# Side-chain swaps in a minibinder against a DUF2185 protein

The target is a DUF2185 domain-containing protein from Bacteroidota.

Target sequence: MSIFNVFGQGKNDKNKTEFKFSDPENKAVFTCNHVTDEKSPILYATHDSDGDWQFLCGQNDHAEENAKIISLKNAVELDNTLNELFEMPIGVGAERNGIGQKWNPFRL

Starting minibinder: NMLFFRIRRKKKSAPPETEEEVERQARELLERGDFDLEQISFDEEVDFTPAEILDLLRMFGRFLRDLARRAQ

Structure prediction before any mutation:
Amino acid sequence: MSIFNVFGQGKNDKNKTEFKFSDPENKAVFTCNHVTDEKSPILYATHDSDGDWQFLCGQNDHAEENAKIISLKNAVELDNTLNELFEMPIGVGAERNGIGQKWNPFRL
Amino acid sequence: NMLFFRIRRKKKSAPPETEEEVERQARELLERGDFDLEQISFDEEVDFTPAEILDLLRMFGRFLRDLARRAQ
């Protein structure tokens, strides 16, 4: 039991920092100030035809003043369930009702 | 390292509608310095080249285009 626990603990720690996207970790991505400043959950994601990623909260009325640019690595650090989107192709977006809930895809 | 940027046009203009307008607006913003990068201060030396800033401004223009299209 204790030997197994010691042997497996390193893998559990590495899962906290897992980064599954094929994009560079320092890729600039959009989020909103609701996510960064108010800790609102990320509920909306897009991977657009220009290769840009957006990860926004669930508000429907984002404007220029809400925009924040962060690294893709920082986005995953804010919410590691974004890793579920690692294969989402360009031209696709996804929405969900809460963190840990199913991503529902839509075509952009 | 958590790096947060906000690119803001100091003087707002209409969102671009085409890739050509995105490019033109980005170059004008760079040349005039008509933008404000609200960055978290760094403990280490980090420099953005003019080319890197131009890429960020292009990306910002595309984002504004996308927001405007969704509002229609």

All structures and outcomes described here come from computation, and none has been measured at the bench.

## 1. Leu3→Met + Arg70→Val

The Leu3→Met + Arg70→Val variant is predicted to bind far less tightly than the starting design, which remains the incumbent. Binder Leu3, in the N-terminal loop, makes a backbone hydrogen bond to target Asn74, while Arg70, on the binder's second helix, lies against target Tyr44 and hydrogen-bonds to Gln54. The variant cannot be placed reliably. Valine lacks arginine's reach and polar tip, a plausible but unproven cause.

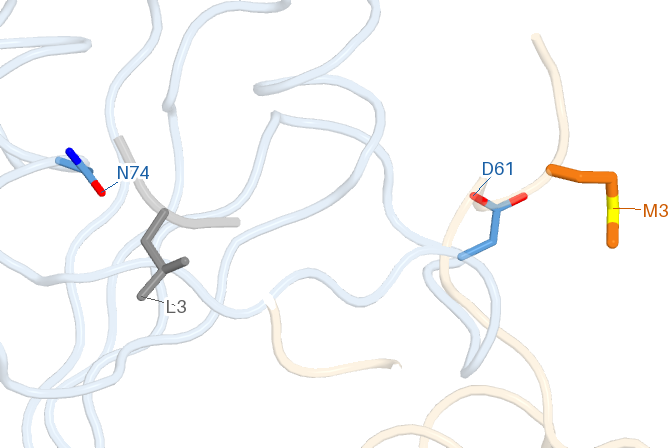
Leu3→Met overlaid on the earlier pose, with the old side chain gray, the new one orange, and target Asp61 and Asn74 blue. Throughout, dashed lines are the polar contacts of just the one model drawn; the text goes by what most predictions agree on, which may be fewer bonds.

## 2. Arg9→Gln + Leu64→Ala

The predicted affinity with Arg9→Gln + Leu64→Ala trails that of the incumbent. Both original residues meet target Glu64, Arg9 through a salt bridge from the binder's first strand and Leu64 by packing from the second helix. Ala64 still touches that glutamate, but Gln9 finds no lasting partner, and the binder docks differently. Either swap could be responsible.

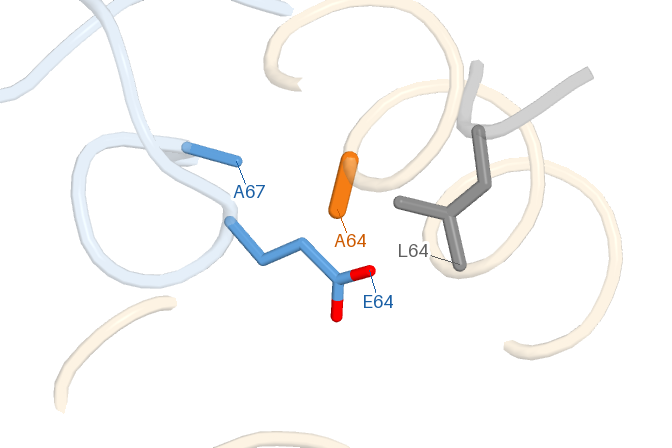
Leu64→Ala beside target Glu64 and Ala67.

## 3. Phe5→Leu + Met59→Gln

Phe5→Leu + Met59→Gln is likely a large improvement, and both swaps carry forward. Binder Leu5 keeps the first strand's main-chain hydrogen bond with target Ile69 and adds packing against it. On the second helix, Met59 covers target Ala28, Phe30 and Ile69, whereas the more polar Gln59 sits against Phe30 and Asp52.

Elsewhere, binder Phe63 reaches target Leu56, binder Arg6 escapes the like charge of target Lys68, and binder Arg65 loses its salt bridge to target Asp50. Better nonpolar packing may contribute, though neither swap can be credited alone.

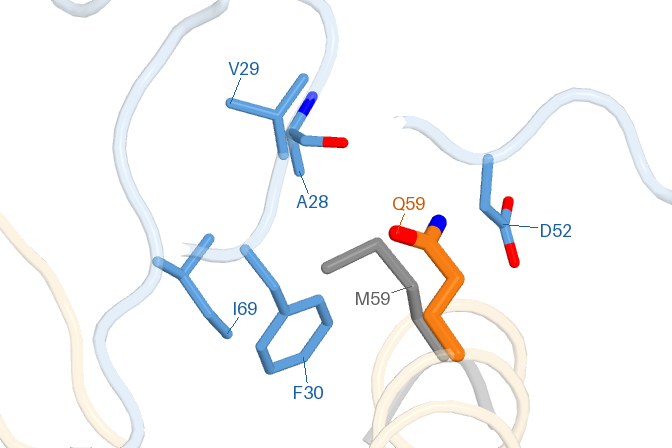
Met59→Gln among target Ala28, Val29, Phe30, Asp52 and Ile69.

## 4. Arg62→Asn + Leu64→Lys + Arg70→Tyr

The modelled complex with Arg62→Asn + Leu64→Lys + Arg70→Tyr is much weaker than the incumbent's. Binder Arg62 forms salt bridges with target Asp50 and Asp52, and binder Arg70 rests on target Tyr44 and Asn60 while hydrogen-bonding to the Gln59 backbone. Neither replacement holds a steady contact, and the binder takes another pose, with its Lys64 against target Glu64 and Ala67. The helix has probably lost two polar anchors.

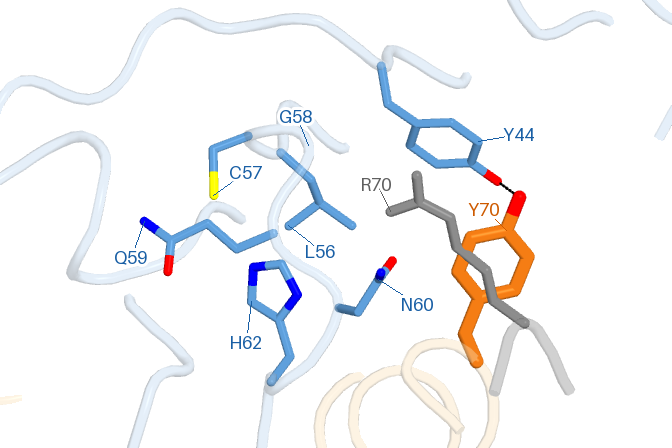
Arg70→Tyr near target Tyr44, Gln59 and Asn60.

## 5. Leu3→Pro + Arg9→Val + Leu64→Glu

The computed affinity with Leu3→Pro + Arg9→Val + Leu64→Glu falls far below the incumbent's. Binder position 3 only grazes the target either way. Val9 gives up the salt bridge to target Glu64 just as the binder's new Glu64 brings a negative charge beside it, and the pose shifts. Trading attraction for repulsion at one spot may explain the loss.

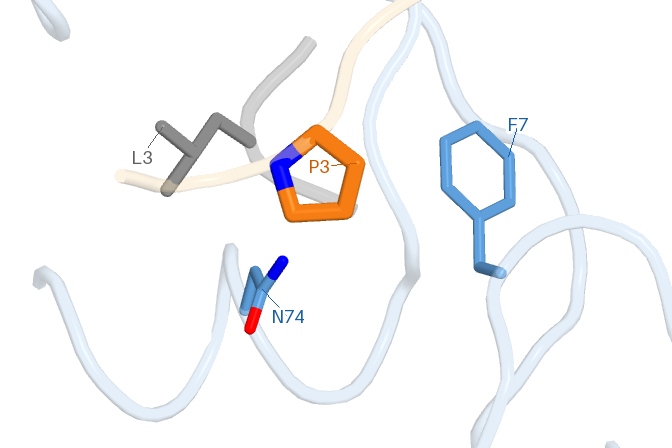
Leu3→Pro with target Phe7 and Asn74.

## 6. Arg9→Lys + Phe63→Ile

Arg9→Lys + Phe63→Ile is likely a major setback. Phe63, on the binder's second helix, nestles among target Phe30, Gln54, Leu56 and Ala67, a largely nonpolar patch that suits a broad ring. No dependable pose emerges for the variant. Since lysine preserves the charge that Arg9 offers target Glu64, suspicion falls mainly on the smaller, branched isoleucine.

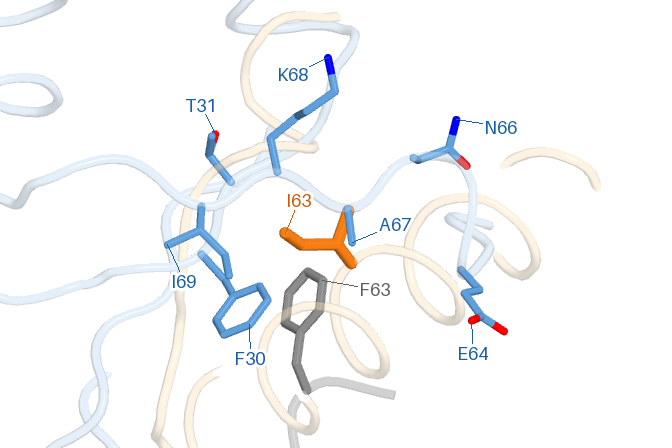
Phe63→Ile overlaid on the earlier pose, near target Phe30, Ala67 and Ile69.

## 7. Leu5→Ile + Arg70→Ser

The Leu5→Ile + Arg70→Ser variant is expected to bind much more weakly than the incumbent. Binder Ile5 retains both the backbone bond and the packing with target Ile69, but Ser70 keeps none of the arginine's contacts with target Tyr44, Gln59 and Asn60. The pose shifts, and binder Met2 picks up target Leu78. The contacts make the shortened side chain at 70 the likelier culprit.

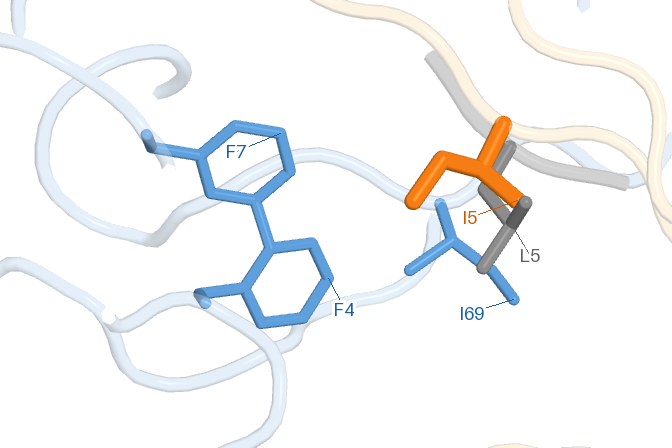
Leu5→Ile with target Phe4, Phe7 and Ile69.

## 8. Arg9→Lys + Phe63→Met

Predicted affinity with Arg9→Lys + Phe63→Met lags far behind the incumbent's. Again the model cannot settle on a placement. Methionine is flexible and unbranched, yet it does not rescue the pairing with Lys9, which suggests that the patch around target Phe30 needs more than a greasy side chain. The lysine is common to both variants, however, so it is not cleared.

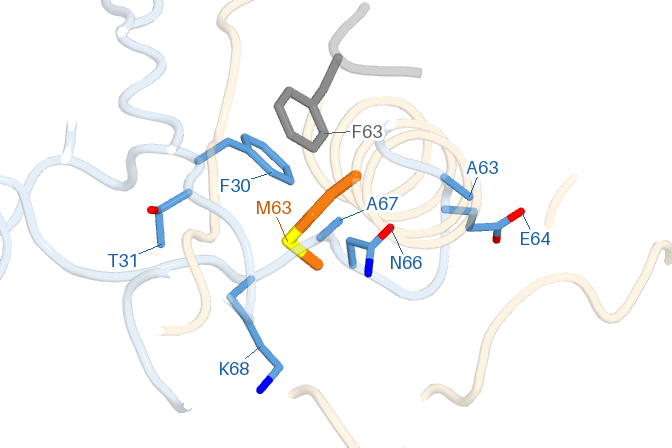
Phe63→Met overlaid on the earlier pose, near target Phe30, Asn66 and Ala67.

## 9. Phe4→Glu + Gln59→Met + Phe63→Ile

Phe4→Glu + Gln59→Met + Phe63→Ile is probably a large step backward. On the binder's first strand, Glu4 abandons the packing that Phe4 makes with target Ile70. In a changed pose, binder Met59 touches target Ala28, Val29, Asp52 and Ile69, while binder Ile63 keeps target Phe30 and Gln54 but loses Leu56 and Ala67. Thinner hydrophobic contact at two places is a reasonable explanation.

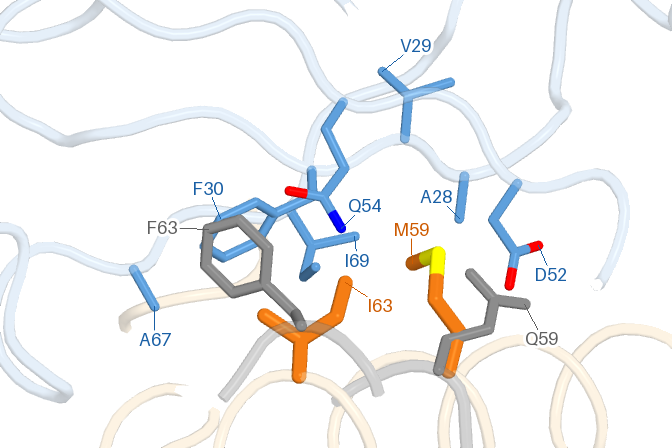
Gln59→Met and Phe63→Ile with target Val29, Phe30, Asp52, Gln54 and Ala67.

## 10. Phe42→Gly + Leu67→Ala

The Phe42→Gly + Leu67→Ala variant is predicted to bind more tightly than the incumbent and takes its place. Binder position 42 lies in a loop with no persistent target contact before or after. On the second helix, Ala67 keeps target His62 but releases Ala63.

Binder Arg9 gains a backbone hydrogen bond to target Glu64, while binder Arg62 loses its bridge to target Asp52 and binder Asp55 approaches target Asp50 and Asp52. A smaller residue at 67 may let the helix settle differently, but these mixed changes do not clearly explain the gain.

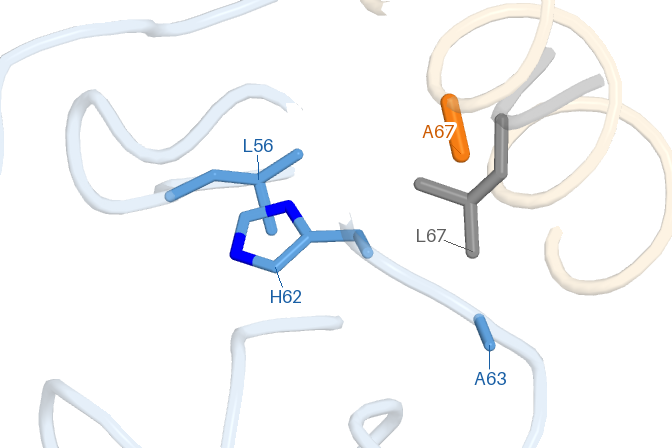
Leu67→Ala beside target Leu56, His62 and Ala63.

## 11. Glu19→Arg + Arg62→Val

The modelled affinity with Glu19→Arg + Arg62→Val is far lower than the new incumbent's. Glu19, on the binder's first helix, merely brushes target Ser49, whereas binder Arg62 now bridges target Asp48 and Asp50. The variant has no trustworthy pose. Valine cannot pair with those carboxylates, which seems the more serious change.

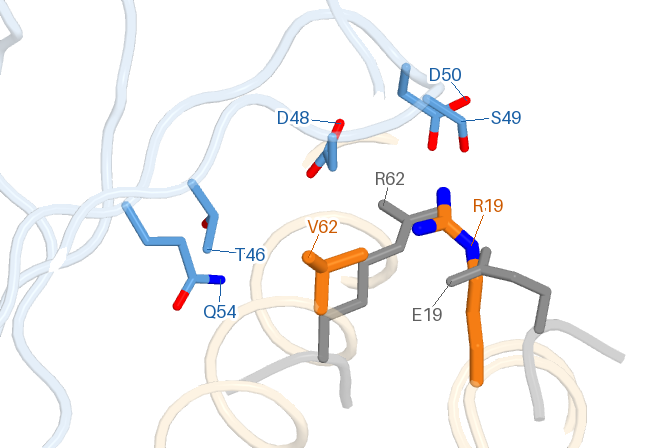
Arg62→Val and Glu19→Arg overlaid on the earlier pose, near target Asp48, Ser49 and Asp50.

## 12. Arg62→Glu + Arg70→Lys

Arg62→Glu + Arg70→Lys is likely a severe setback. With no reliable placement, we can reason only from the incumbent, where a glutamate at binder position 62 would face target Asp48 and Asp50. Binder Lys70 stays positive but lacks the guanidinium group, which suits hydrogen bonding to the backbone of target Cys57 and Gln59. Both swaps may hurt.

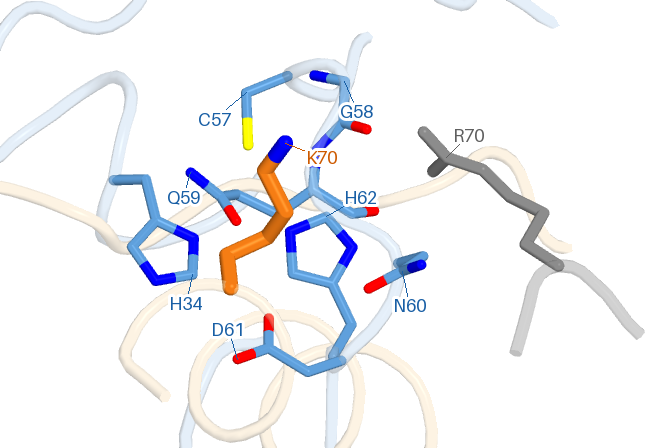
Arg70→Lys overlaid on the earlier pose, beside the target loop from Cys57 to His62.

## 13. Lys12→Glu + Phe63→Lys

The computed complex with Lys12→Glu + Phe63→Lys is far weaker than the incumbent's. Binder Lys12, in a loop, only skims target Glu64 and Glu65, while binder Phe63 is now surrounded by target Phe30, Leu56, His62, Asn66 and Ala67. No convincing pose is found. Burying a charge in that pocket should be costly, and an acid at 12 could add repulsion.

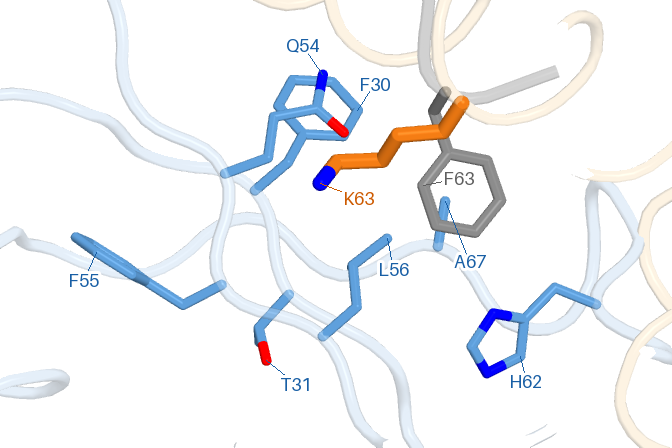
Phe63→Lys overlaid on the earlier pose, among target Phe30, Leu56, His62 and Ala67.

## 14. Leu5→Trp + Asp66→Val

The affinity expected from Leu5→Trp + Asp66→Val trails the incumbent's by a wide margin. Binder Trp5 preserves both interactions with target Ile69. On the second helix, Val66 touches target Tyr44 but cannot reproduce the aspartate's hydrogen bond to it. Backbone hydrogen bonds also disappear between binder Arg9 and target Glu64, and between binder Gln59 and target Gln54. The missing polar group, the bulky indole or both could be disturbing the fit.

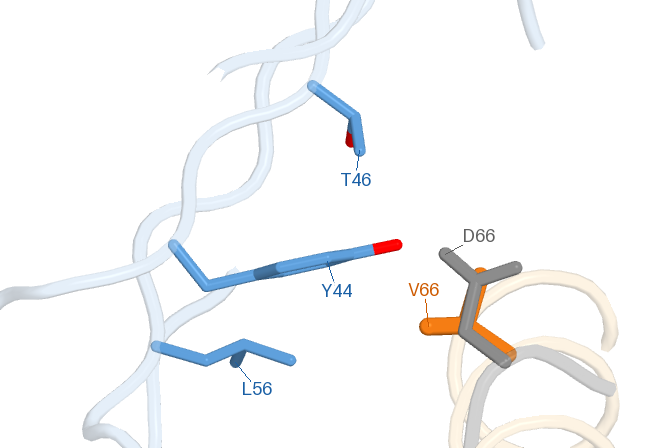
Asp66→Val with target Tyr44, Thr46 and Leu56.

## 15. Phe4→Ile + Arg9→Pro + Gln59→Met

Phe4→Ile + Arg9→Pro + Gln59→Met is likely an improvement, and all three swaps enter the incumbent. Binder Ile4 keeps target Thr36 and Ile70 and adds Lys68. Binder Pro9 still leans on target Glu64, without the salt bridge or backbone bond. The restored Met59 keeps target Phe30 and Asp52, exchanging a backbone bond to Gln54 for packing against Val29.

Binder Asp66 gains a hydrogen bond to target Gln54, although binder Arg6 again nears target Lys68. Added packing may outweigh the lost polar contacts, and the salt bridge from position 9 is evidently dispensable here.

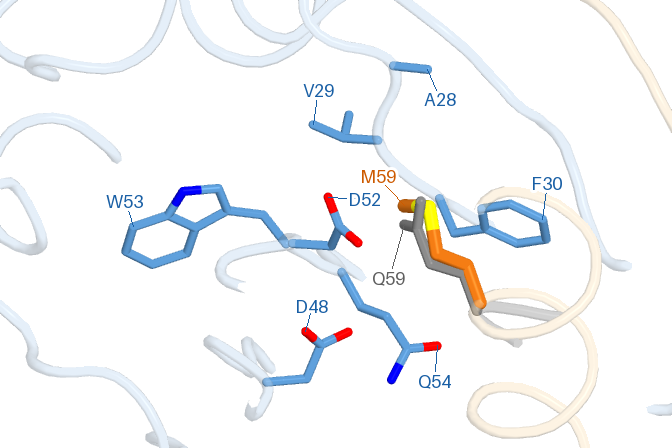
Gln59→Met among target Val29, Phe30, Asp52 and Gln54.

## 16. Leu5→Trp + Pro9→Thr + Phe63→Ile

The Leu5→Trp + Pro9→Thr + Phe63→Ile variant is predicted to bind less tightly than the incumbent. Binder Trp5 holds on to target Ile69, and target Glu64 gains hydrogen bonds from binder Thr9 and a salt bridge from binder Lys12. Ile63, however, reaches only target Phe30 and Gln54, leaving Leu56, His62, Asn66 and Ala67. The extra polar contacts apparently cannot make up for an underfilled pocket, though tryptophan may share the blame.

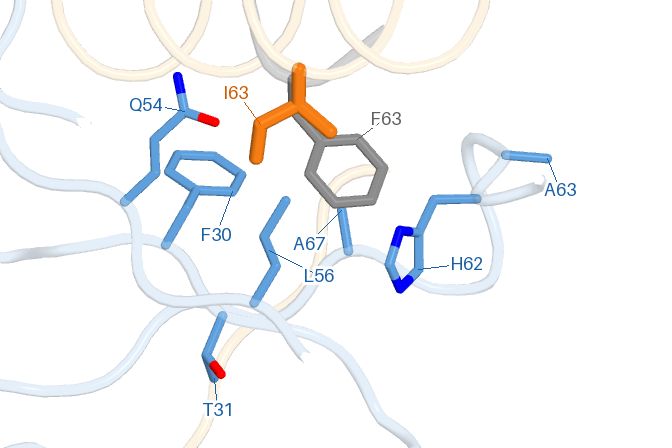
Phe63→Ile with target Phe30, Gln54, Leu56, His62 and Ala67.

## 17. Leu5→Phe + Asp34→Gly + Asp55→Ser

The computed affinity with Leu5→Phe + Asp34→Gly + Asp55→Ser roughly equals that of the incumbent, which stays. Binder Phe5 engages target Ile69 as leucine does, and binder loop position 34 has no stable target contact either way. Ser55 takes a negative charge on the second helix away from target Asp50 and Asp52, with no net benefit, so that repulsion may be mild.

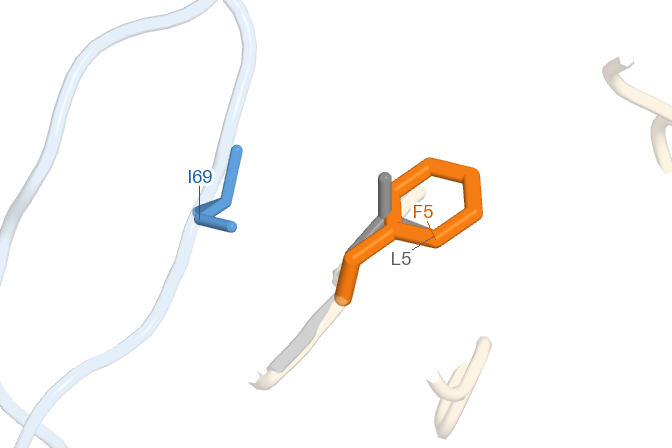
Leu5→Phe beside target Ile69.

## 18. Phe60→Lys + Phe63→Gln

Phe60→Lys + Phe63→Gln is likely a heavy loss. In the incumbent, both binder rings press on target Phe30 and Ala67. Lys60 gains a salt bridge to target Glu64 but loses Ala67, and binder Gln63 retains only target Phe30. As the pose shifts, binder Ile7 also comes off target Ile69. New ion pairs seem a poor substitute for this aromatic core.

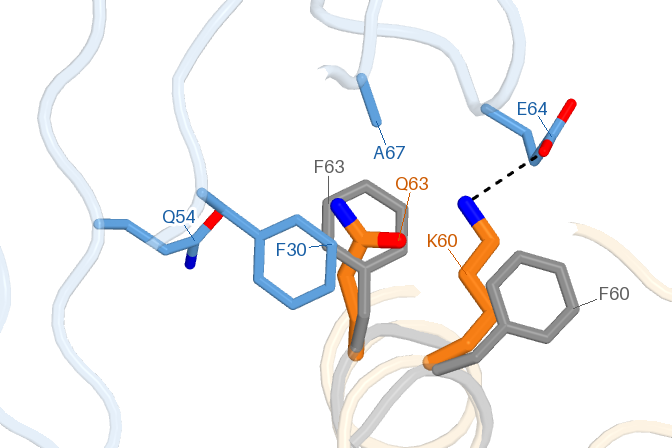
Phe63→Gln and Phe60→Lys, with the old binder overlaid on the new pose, near target Phe30, Gln54, Glu64 and Ala67.

## 19. Ile40→Glu + Leu64→Glu

The Ile40→Glu + Leu64→Glu variant is modelled to bind about as tightly as the incumbent and is not kept. Glu40, on the binder's second strand, adds a salt bridge to the existing packing with target Lys68, and binder Glu64 lies against target Glu64 as leucine does. Binder Ile4 loses target Ile70 and binder Asp66 loses its bond to target Gln54, so gains and losses may cancel.

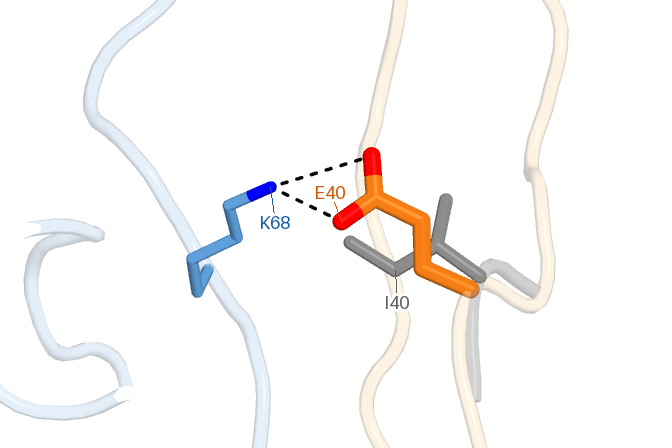
Ile40→Glu beside target Lys68.

## What this target wants from a binder

The best design overall is variant 15, which differs from the start by Phe4→Ile + Phe5→Leu + Arg9→Pro + Phe42→Gly + Leu67→Ala. It is predicted to be far better than the start, with a confidently modelled interface.

Final sequence: NMLILRIRPKKKSAPPETEEEVERQARELLERGDFDLEQISGDEEVDFTPAEILDLLRMFGRFLRDAARRAQ

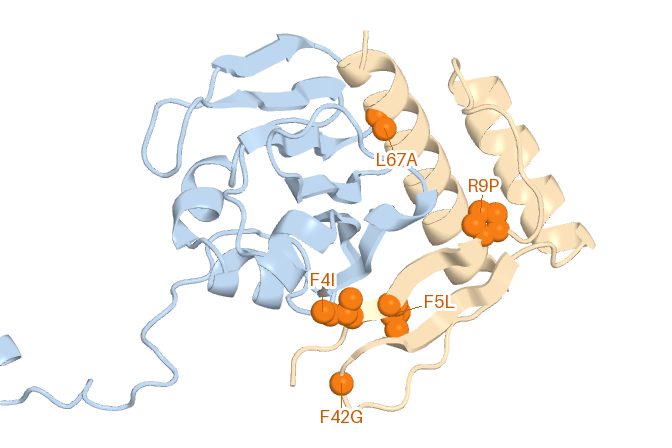
The final complex, with the target pale blue, the binder pale orange, and side chains that differ from the start as orange spheres.

Because every variant combines swaps, the preferences at single positions are inferences. The predictions favor an aromatic core on the binder's second helix, with Phe63 filling the pocket of target Phe30, Leu56, His62, Asn66 and Ala67, and binder Phe60 and Met59 alongside. Every variant that replaces Phe63 fares worse, whereas position 59 also accepts glutamine.

Around that core they favor specific polar partners: binder Arg62 for target Asp48 and Asp50, binder Asp66 for target Tyr44 and Gln54, and binder Arg70 for target Tyr44 and the backbone of Cys57 and Gln59. Alanine suffices at binder position 67.

On the binder's first strand, they favor a main-chain bond from position 5 to target Ile69, with leucine or phenylalanine there and nonpolar side chains at 4 and 7. Position 9 need not be charged.

The changes to avoid, on these predictions, are shrinking the aromatic core or making it polar, replacing binder Arg62, Asp66 or Arg70, and probably placing an acid at 4 or tryptophan at 5. An extra salt bridge at the rim brings no evident gain when packing is lost elsewhere.